Designing a minibinder against a Staphylococcaceae protein

The target is a putative transcriptional regulator from Staphylococcaceae, or possibly one domain of it.

Target sequence: MLENDYAKLLIKKRRSLNMTQSEVAIKVGISRTYYTDIENGRSFPSGRTMLKINEVLPIFFIINDANRDYKEA

Starting binder sequence: MSALERFYPQIRPVVSALNKLATKPEYRRLVDELAAIVAEGRESAIDRAEAALRKLLEALKNDPNMRLAYIMTEVGLEYIKRYRQ

Computed backbone of the complex, before any changes:
Amino acid sequence: MLENDYAKLLIKKRRSLNMTQSEVAIKVGISRTYYTDIENGRSFPSGRTMLKINEVLPIFFIINDANRDYKEA
Amino acid sequence: MSALERFYPQIRPVVSALNKLATKPEYRRLVDELAAIVAEGRESAIDRAEAALRKLLEALKNDPNMRLAYIMTEVGLEYIKRYRQ
Repeated sequence: MLENDYAKLLIKKRRSLNMTQSEVAIKVGISRTYYTDIENGRSFPSGRTMLKINEVLPIFFIINDANRDYKEA
Repeated sequence: MSALERFYPQIRPVVSALNKLATKPEYRRLVDELAAIVAEGRESAIDRAEAALRKLLEALKNDPNMRLAYIMTEVGLEYIKRYRQ
């Protein structure tokens, strides 16, 4: 249902942080090809990998924009 | 900040994502159960939150239309794991 939405959020967030796909992949600790496949909807991350991606590209709040109480003080 | 104070801010976005993703009635009920448990915000609720996440994971595991919801449920369980470390 929302797999394309997840990938679109990744693209949007990555671009807003002025990062390349290679830079994101390096920071996450996965191959550029794997990250690119995720961003294009060809692969799905595991929950562990999705969490690591969120640490570099925080998008969980964007998914849930109406309930933003995630960020710590 | 205690582990408990970190946990609930981490898992609330997971619940919110599941609310948007779990559009079928059978999943909606399970997500509502999880959401109510997380809303308690107490340490005593964490074991019940894990049980609710595992029930949801089992329900979603074979539904190809719910793959992102399945993955977000796995994220929730990963936060449980981190809390207990």

Every structure and binding outcome described here is a computational prediction, and none has been measured.

The first variant combines R12K, P13D and T23L in the binder, and is predicted to bind worse than the starting design. Of the original residues, only P13, in helix 1, keeps a steady contact, resting against the target's F61. The variant cannot be placed reliably on the target. A charged aspartate may be a poor neighbor for that aromatic ring, but the three mutations arrive together, so none can be singled out. The starting design remains the template, meaning the best design so far, on which the next variant is built.

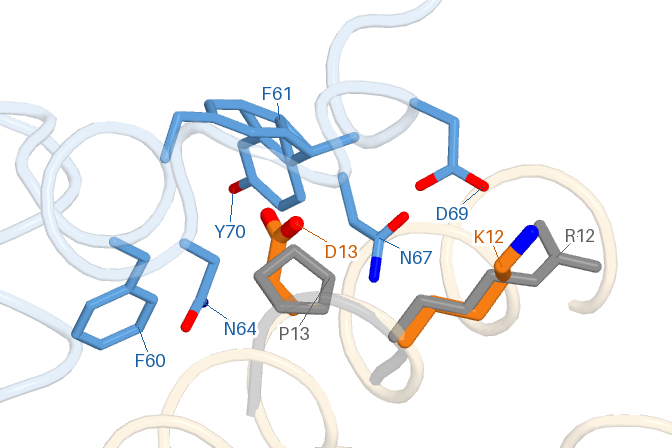
P13D and R12K laid onto the earlier design's pose, with old side chains in gray, new ones in orange and target residues, including F60, F61, N64 and D69, in blue. Dashes in these pictures mark polar contacts in a single prediction; the description keeps to bonds found in a majority of the models.

R12H is predicted to be neutral. The binder's R12 has no lasting contact with the target, so there may be little to lose by replacing it. The variant's placement is uncertain, however, which leaves the histidine's role unknown. The mutation is not carried forward.

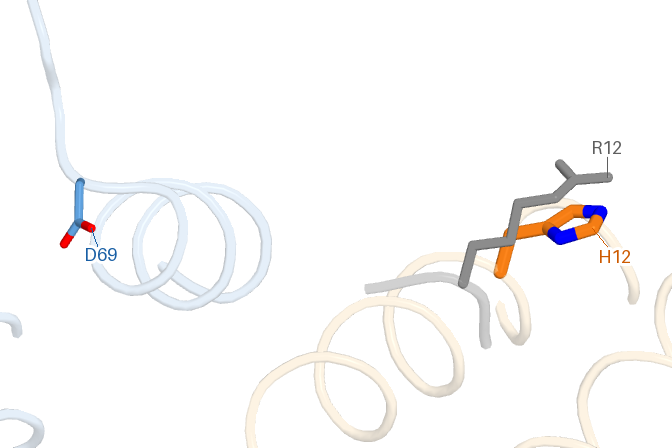
R12H, shown with the target's D69.

With E78W, in helix 4, the design is predicted to bind more weakly. The glutamate lies against the target's R48 and L51 and forms a salt bridge with the arginine. Tryptophan removes the negative charge and adds a bulky ring. Either could be the problem, and there is no dependable model of the new complex to tell them apart. The template keeps E78.

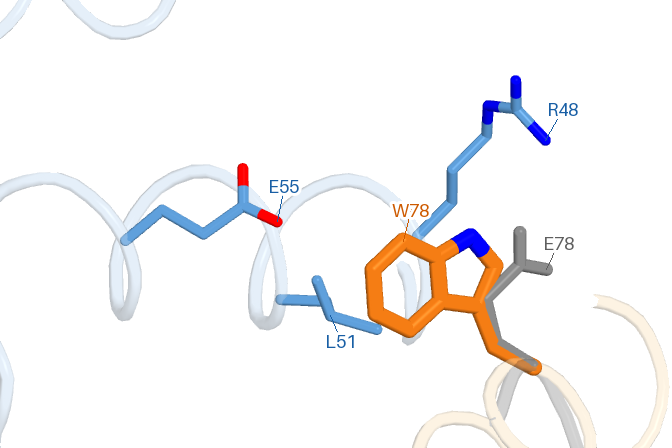
E78W laid onto the earlier design's pose, with the target's R48, L51 and E55.

R67K, also in helix 4, is predicted to be tolerated, with about the same binding as the template. Arginine touches the target's E3 and F44, while lysine retains only F44. Elsewhere, the binder's P13 picks up a contact with the target's F60. One long, positive side chain seems able to stand in for the other, but with no clear gain the template stays as it is.

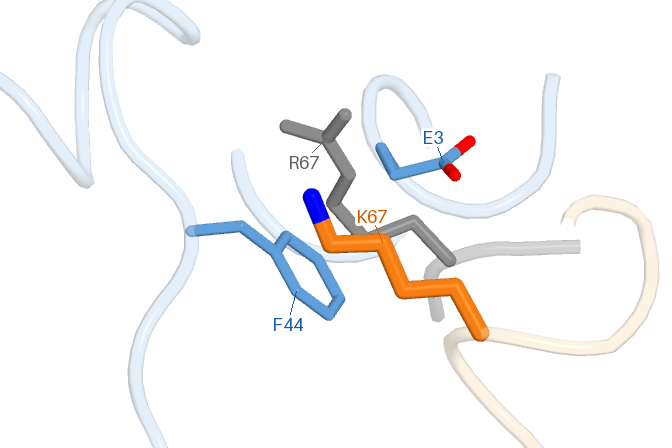
R67K beside the target's E3 and F44.

The I71A variant is predicted to bind far better. In the middle of helix 4, isoleucine contacts the target's F44 and M50, and alanine keeps just the M50 contact. The contacts alone therefore do not explain the gain. One plausible reading is that a branched side chain is too large for this spot, and that a methyl group lets the helix settle more comfortably against the target. This variant becomes the template.

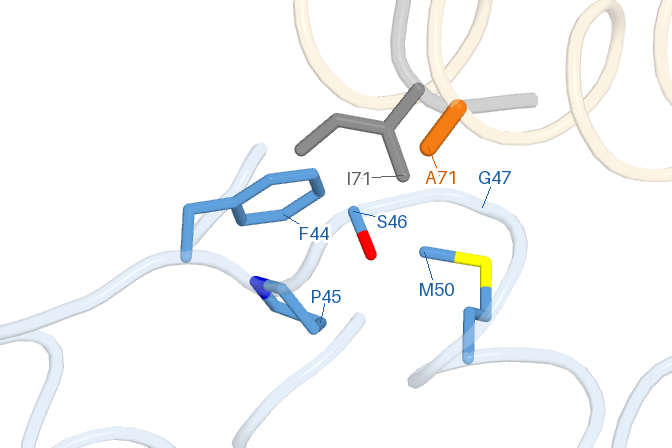
I71A, with the target's F44, P45, S46, G47 and M50.

E74A is predicted to be strongly deleterious. The binder's E74, a turn further along helix 4, sits against the target's G47 and hydrogen bonds to its backbone. Alanine's side chain cannot make that bond and hardly reaches the glycine. The binder also shifts: its Y70 meets the target's F44, but its L68 leaves F44 and M50, and its V75 leaves F60. This suggests that the glutamate helps hold the helix in position, and the template keeps it.

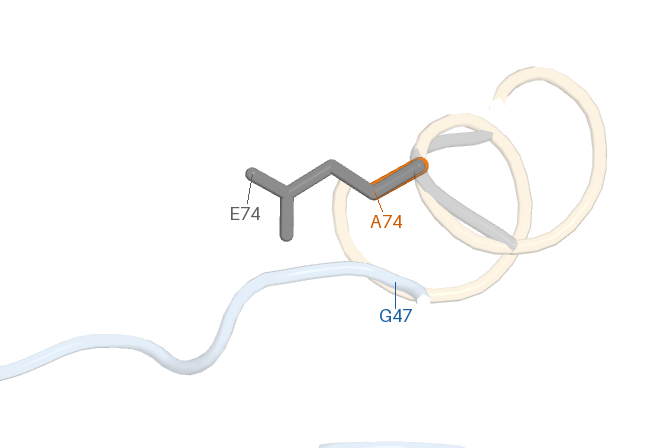
E74A near the target's G47, with the old binder laid onto the new pose.

A serine at the same position, E74S, is predicted to bind worse than the template and is set aside. Serine only grazes the target's G47, and the backbone hydrogen bond is again missing. Its hydroxyl can form such bonds in principle, but probably sits on too short a side chain to span the distance that glutamate covers.

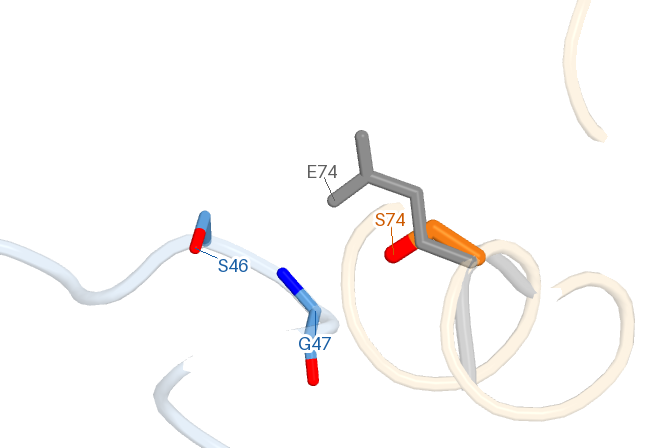
E74S, with the target's S46 and G47.

The mutation M72I is predicted to be damaging. From helix 4, the binder's methionine reaches the target's F60, whereas isoleucine loses that contact and merely brushes the target's M50. Both side chains are hydrophobic and similar in size, so shape is the likely difference. Methionine is long and flexible, while isoleucine branches close to the backbone. M72 stays in the template.

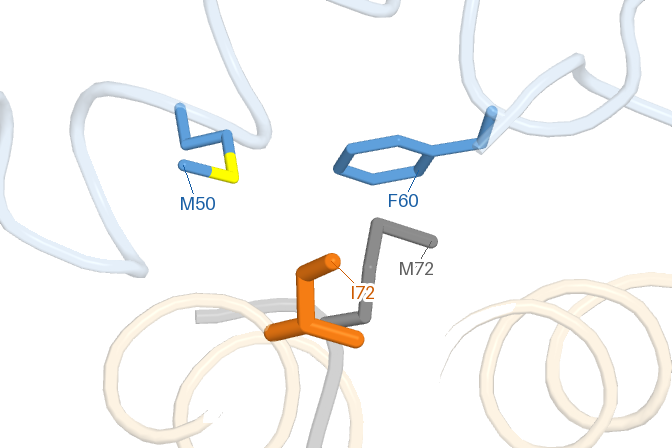
M72I, with the target's M50 and F60.

With A71Y, the design is predicted to bind far more weakly. The binder's alanine nestles against the target's M50, and the tyrosine variant has no reliable bound arrangement to inspect. The result fits the idea that space at position 71 is tight, since a large aromatic ring would be hard to accommodate there. The alanine is retained.

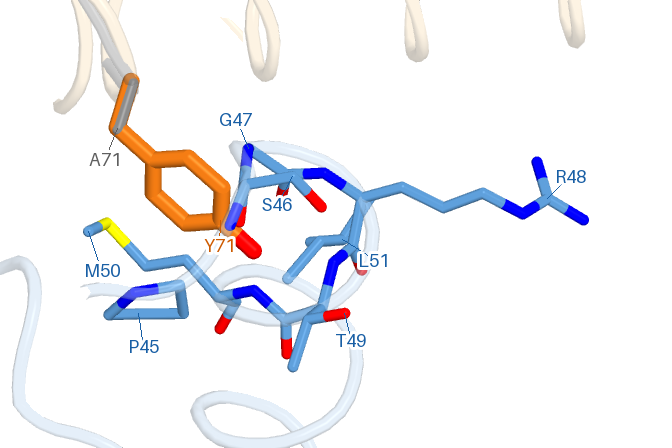
A71Y laid onto the earlier design's pose, with target residues P45 through L51.

M72V is predicted to be severely damaging. Valine fails to reach the target's F60 and makes only glancing contact with M50 and F61. The binder moves as well, separating its V75 from the target's F60 and its R82 from the target's L51. Valine is branched like isoleucine but smaller, which supports the inference that position 72 needs reach as well as hydrophobicity. The template is unchanged.

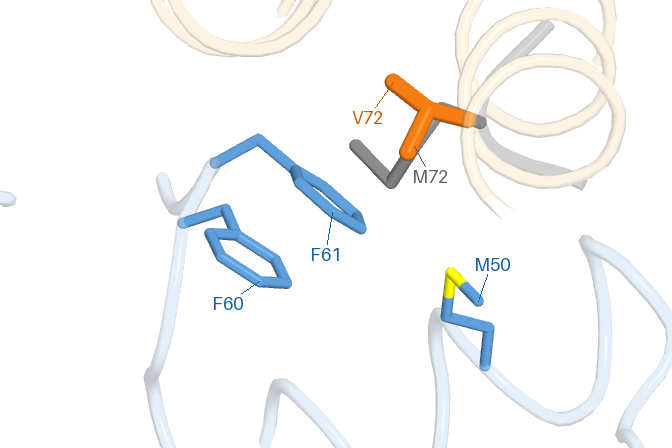
M72V, with the target's M50, F60 and F61.

The A71M variant is predicted to bind much worse and is dropped. Methionine touches the target's F44 and P45 but gives up the contact that alanine has with M50. Even a flexible side chain appears to fit poorly here. Isoleucine, tyrosine and methionine differ widely in shape, yet all fall well behind alanine, which points to size as the common problem.

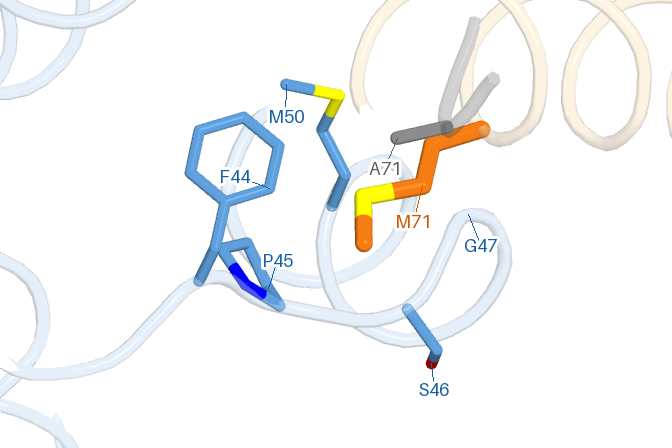
A71M among the target's F44, P45, S46, G47 and M50.

R67H is predicted to be deleterious. In the current template, the binder's R67 contacts the target's E3 and F44 and forms a salt bridge with E3. Histidine still touches both and adds a backbone hydrogen bond to E3, but the salt bridge disappears. Because histidine is mostly uncharged at neutral pH, the lost charge pairing is a reasonable explanation. The template keeps its arginine.

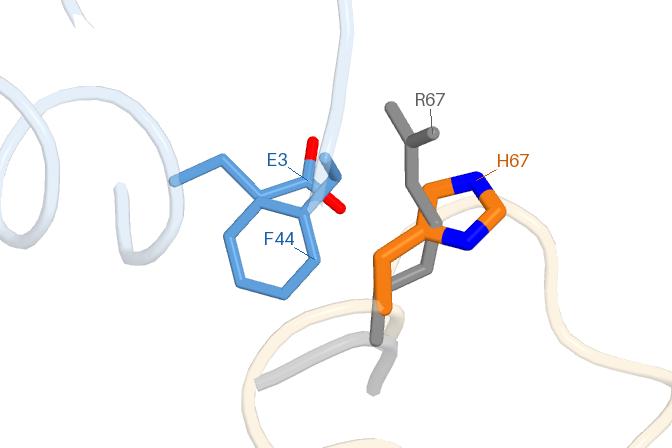
R67H beside the target's E3 and F44.

Back in helix 1, P13I is predicted to be beneficial. Proline contacts only the target's F61, while isoleucine lies against both F60 and F61 and makes a backbone hydrogen bond to the target's N64. A larger hydrophobic side chain plausibly suits these neighboring aromatic rings. Removing proline, which lacks the backbone NH used in helical hydrogen bonds, may also steady the helix. P13I joins I71A in the template.

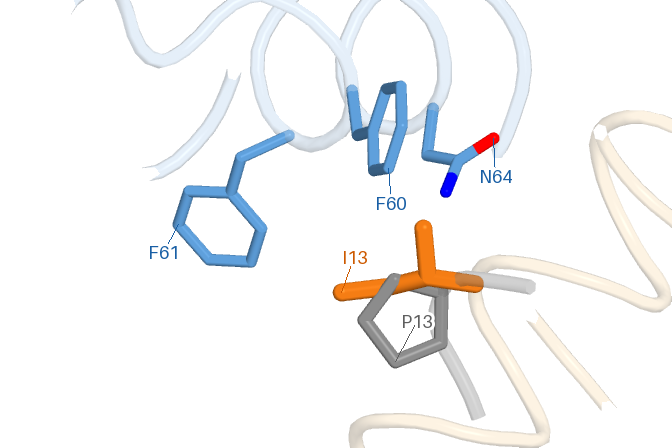
P13I, with the target's F60, F61 and N64.

With I13Q, the binder is predicted to bind more weakly than this new template. Glutamine touches the target's F61 and I62 and hydrogen bonds to their backbone, but loses F60 and the bond to N64. The binder repositions, and its S16, E74 and V75 lose their packing against the target's N64, G47 and F60, respectively. The new hydrogen bonds apparently do not make up for these losses, so I13 stays.

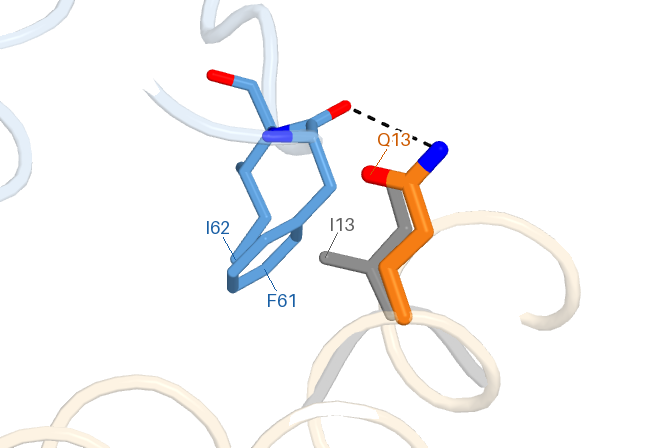
I13Q near the target's F61 and I62, with the old binder laid onto the new pose.

A variant carrying A3S, S16G and R67K is predicted to bind more tightly. Binder position 3 has no steady contact before or after. S16, in helix 1, touches and hydrogen bonds to the target's N64, which glycine scarcely reaches. Lysine at 67 preserves the salt bridge to the target's E3 and the contact with F44, though it drops arginine's other interactions with E3. Meanwhile, the binder's A17 and L68 both gain contact with the target's I63.

That added hydrophobic packing may account for the improvement, but no single mutation can take the credit. R67K alone is predicted to be neutral in the starting design, and the other two are not tested separately. All three pass into the template.

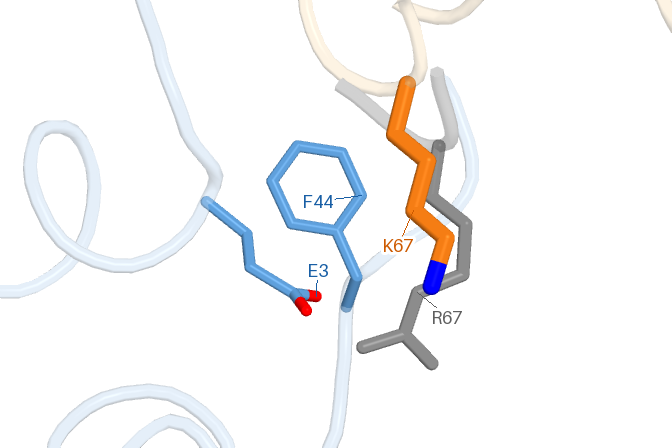
R67K, shown with the target's E3 and F44.

I13E is predicted to be highly deleterious. Glutamate still lies against the target's F60 and F61, and trades the hydrogen bond to N64 for one to the backbone of F61. As the binder shifts, its L68 gains the target's L2, while its A17, K20 and L21 part from the target's I63, N64 and M1, respectively. Taking a charged group out of water and placing it beside aromatic rings is probably costly. As with glutamine, a backbone hydrogen bond does not seem to compensate, and the template keeps isoleucine.

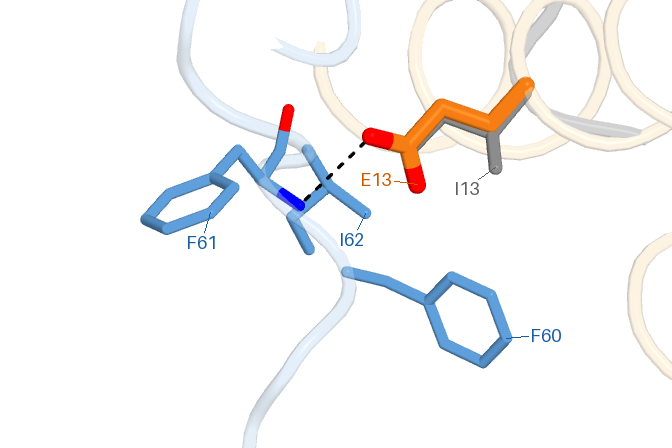
I13E near the target's F60, F61 and I62, with the old binder laid onto the new pose.

One turn along helix 1, A17Y is predicted to be advantageous. Where alanine touches the target's I63, tyrosine lies against F60 and I62 and hydrogen bonds to the backbone of F61. The binder settles into a different position, with its L68 meeting the target's F60, its A71 meeting F44 and its M72 meeting M50. In exchange, its I13, K20 and L21 lose the target's F60, N64 and M1, respectively. Tyrosine may suit this loop because it offers both a ring for the hydrophobic side chains and a hydroxyl for the backbone, though the wider rearrangement could contribute too. This variant becomes the template.

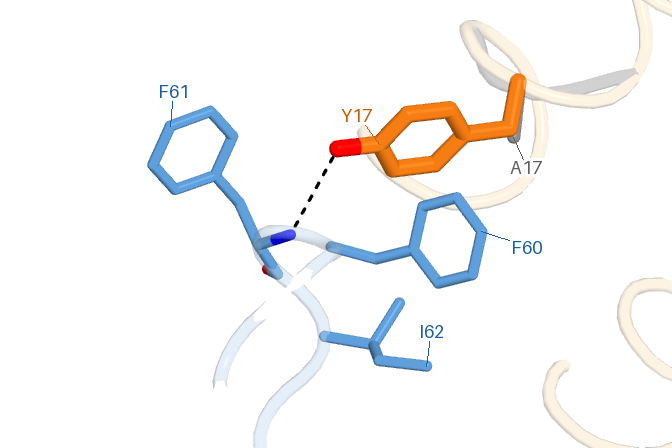
A17Y near the target's F60, F61 and I62, with the old binder laid onto the new pose.

The E74I variant is predicted to bind far worse and is not kept. Isoleucine loses the hydrogen bond to the backbone of the target's G47 and makes only faint contact there. The binder shifts, pulling its Y17 off the target's I62 and its L68 off F44 and M50. Alanine, serine and isoleucine all lose the same bond, so glutamate's combination of length and a polar tip is the likely requirement.

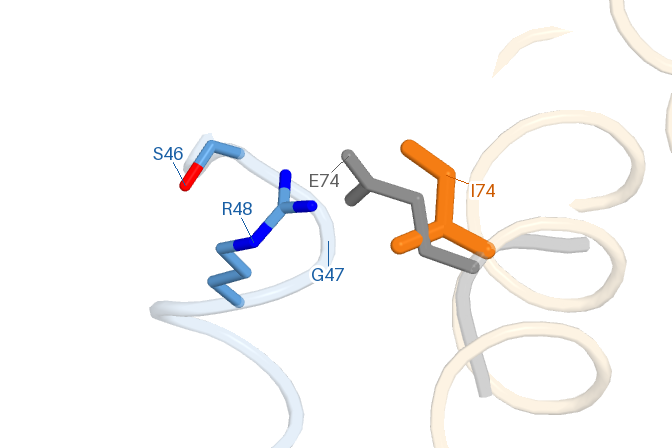
E74I, with the target's S46, G47 and R48.

The best design overall carries A3S, P13I, S16G, A17Y, R67K and I71A. It is predicted to bind far better than the starting design, and its interface is modelled with confidence.

Final binder sequence: MSSLERFYPQIRIVVGYLNKLATKPEYRRLVDELAAIVAEGRESAIDRAEAALRKLLEALKNDPNMKLAYAMTEVGLEYIKRYRQ

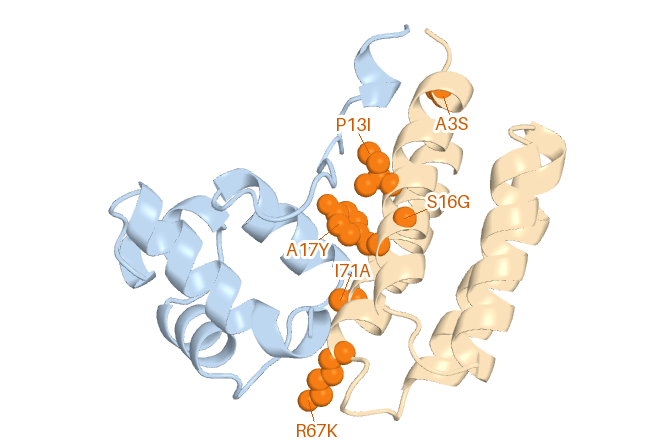
The whole final complex, with the target in pale blue, the binder in pale orange and the side chains that differ from the start as orange spheres.

Against this target, the predictions favor a binder that covers the hydrophobic residues F44, M50, F60, F61 and I62 and also hydrogen bonds to nearby backbone. On binder helix 1, that means a hydrophobic isoleucine at 13 against the target's F61, and a tyrosine at 17 along the loop from F60 to I62. On helix 4, it means a small alanine at 71, a long, unbranched methionine at 72 to reach the target's F60, and a glutamate at 74 to bond with the backbone of the target's G47. The binder's L68, V75 and Y79 add further packing, although no variant tests them.

Nearer the edges, the predictions favor lysine or arginine over histidine at binder position 67, close to the target's E3 and F44, and glutamate over tryptophan at 78, beside the target's R48. The changes they most clearly disfavor are added bulk at 71, branched side chains with less reach at 72, replacements that break the hydrogen bond at 74, and polar or acidic side chains at 13.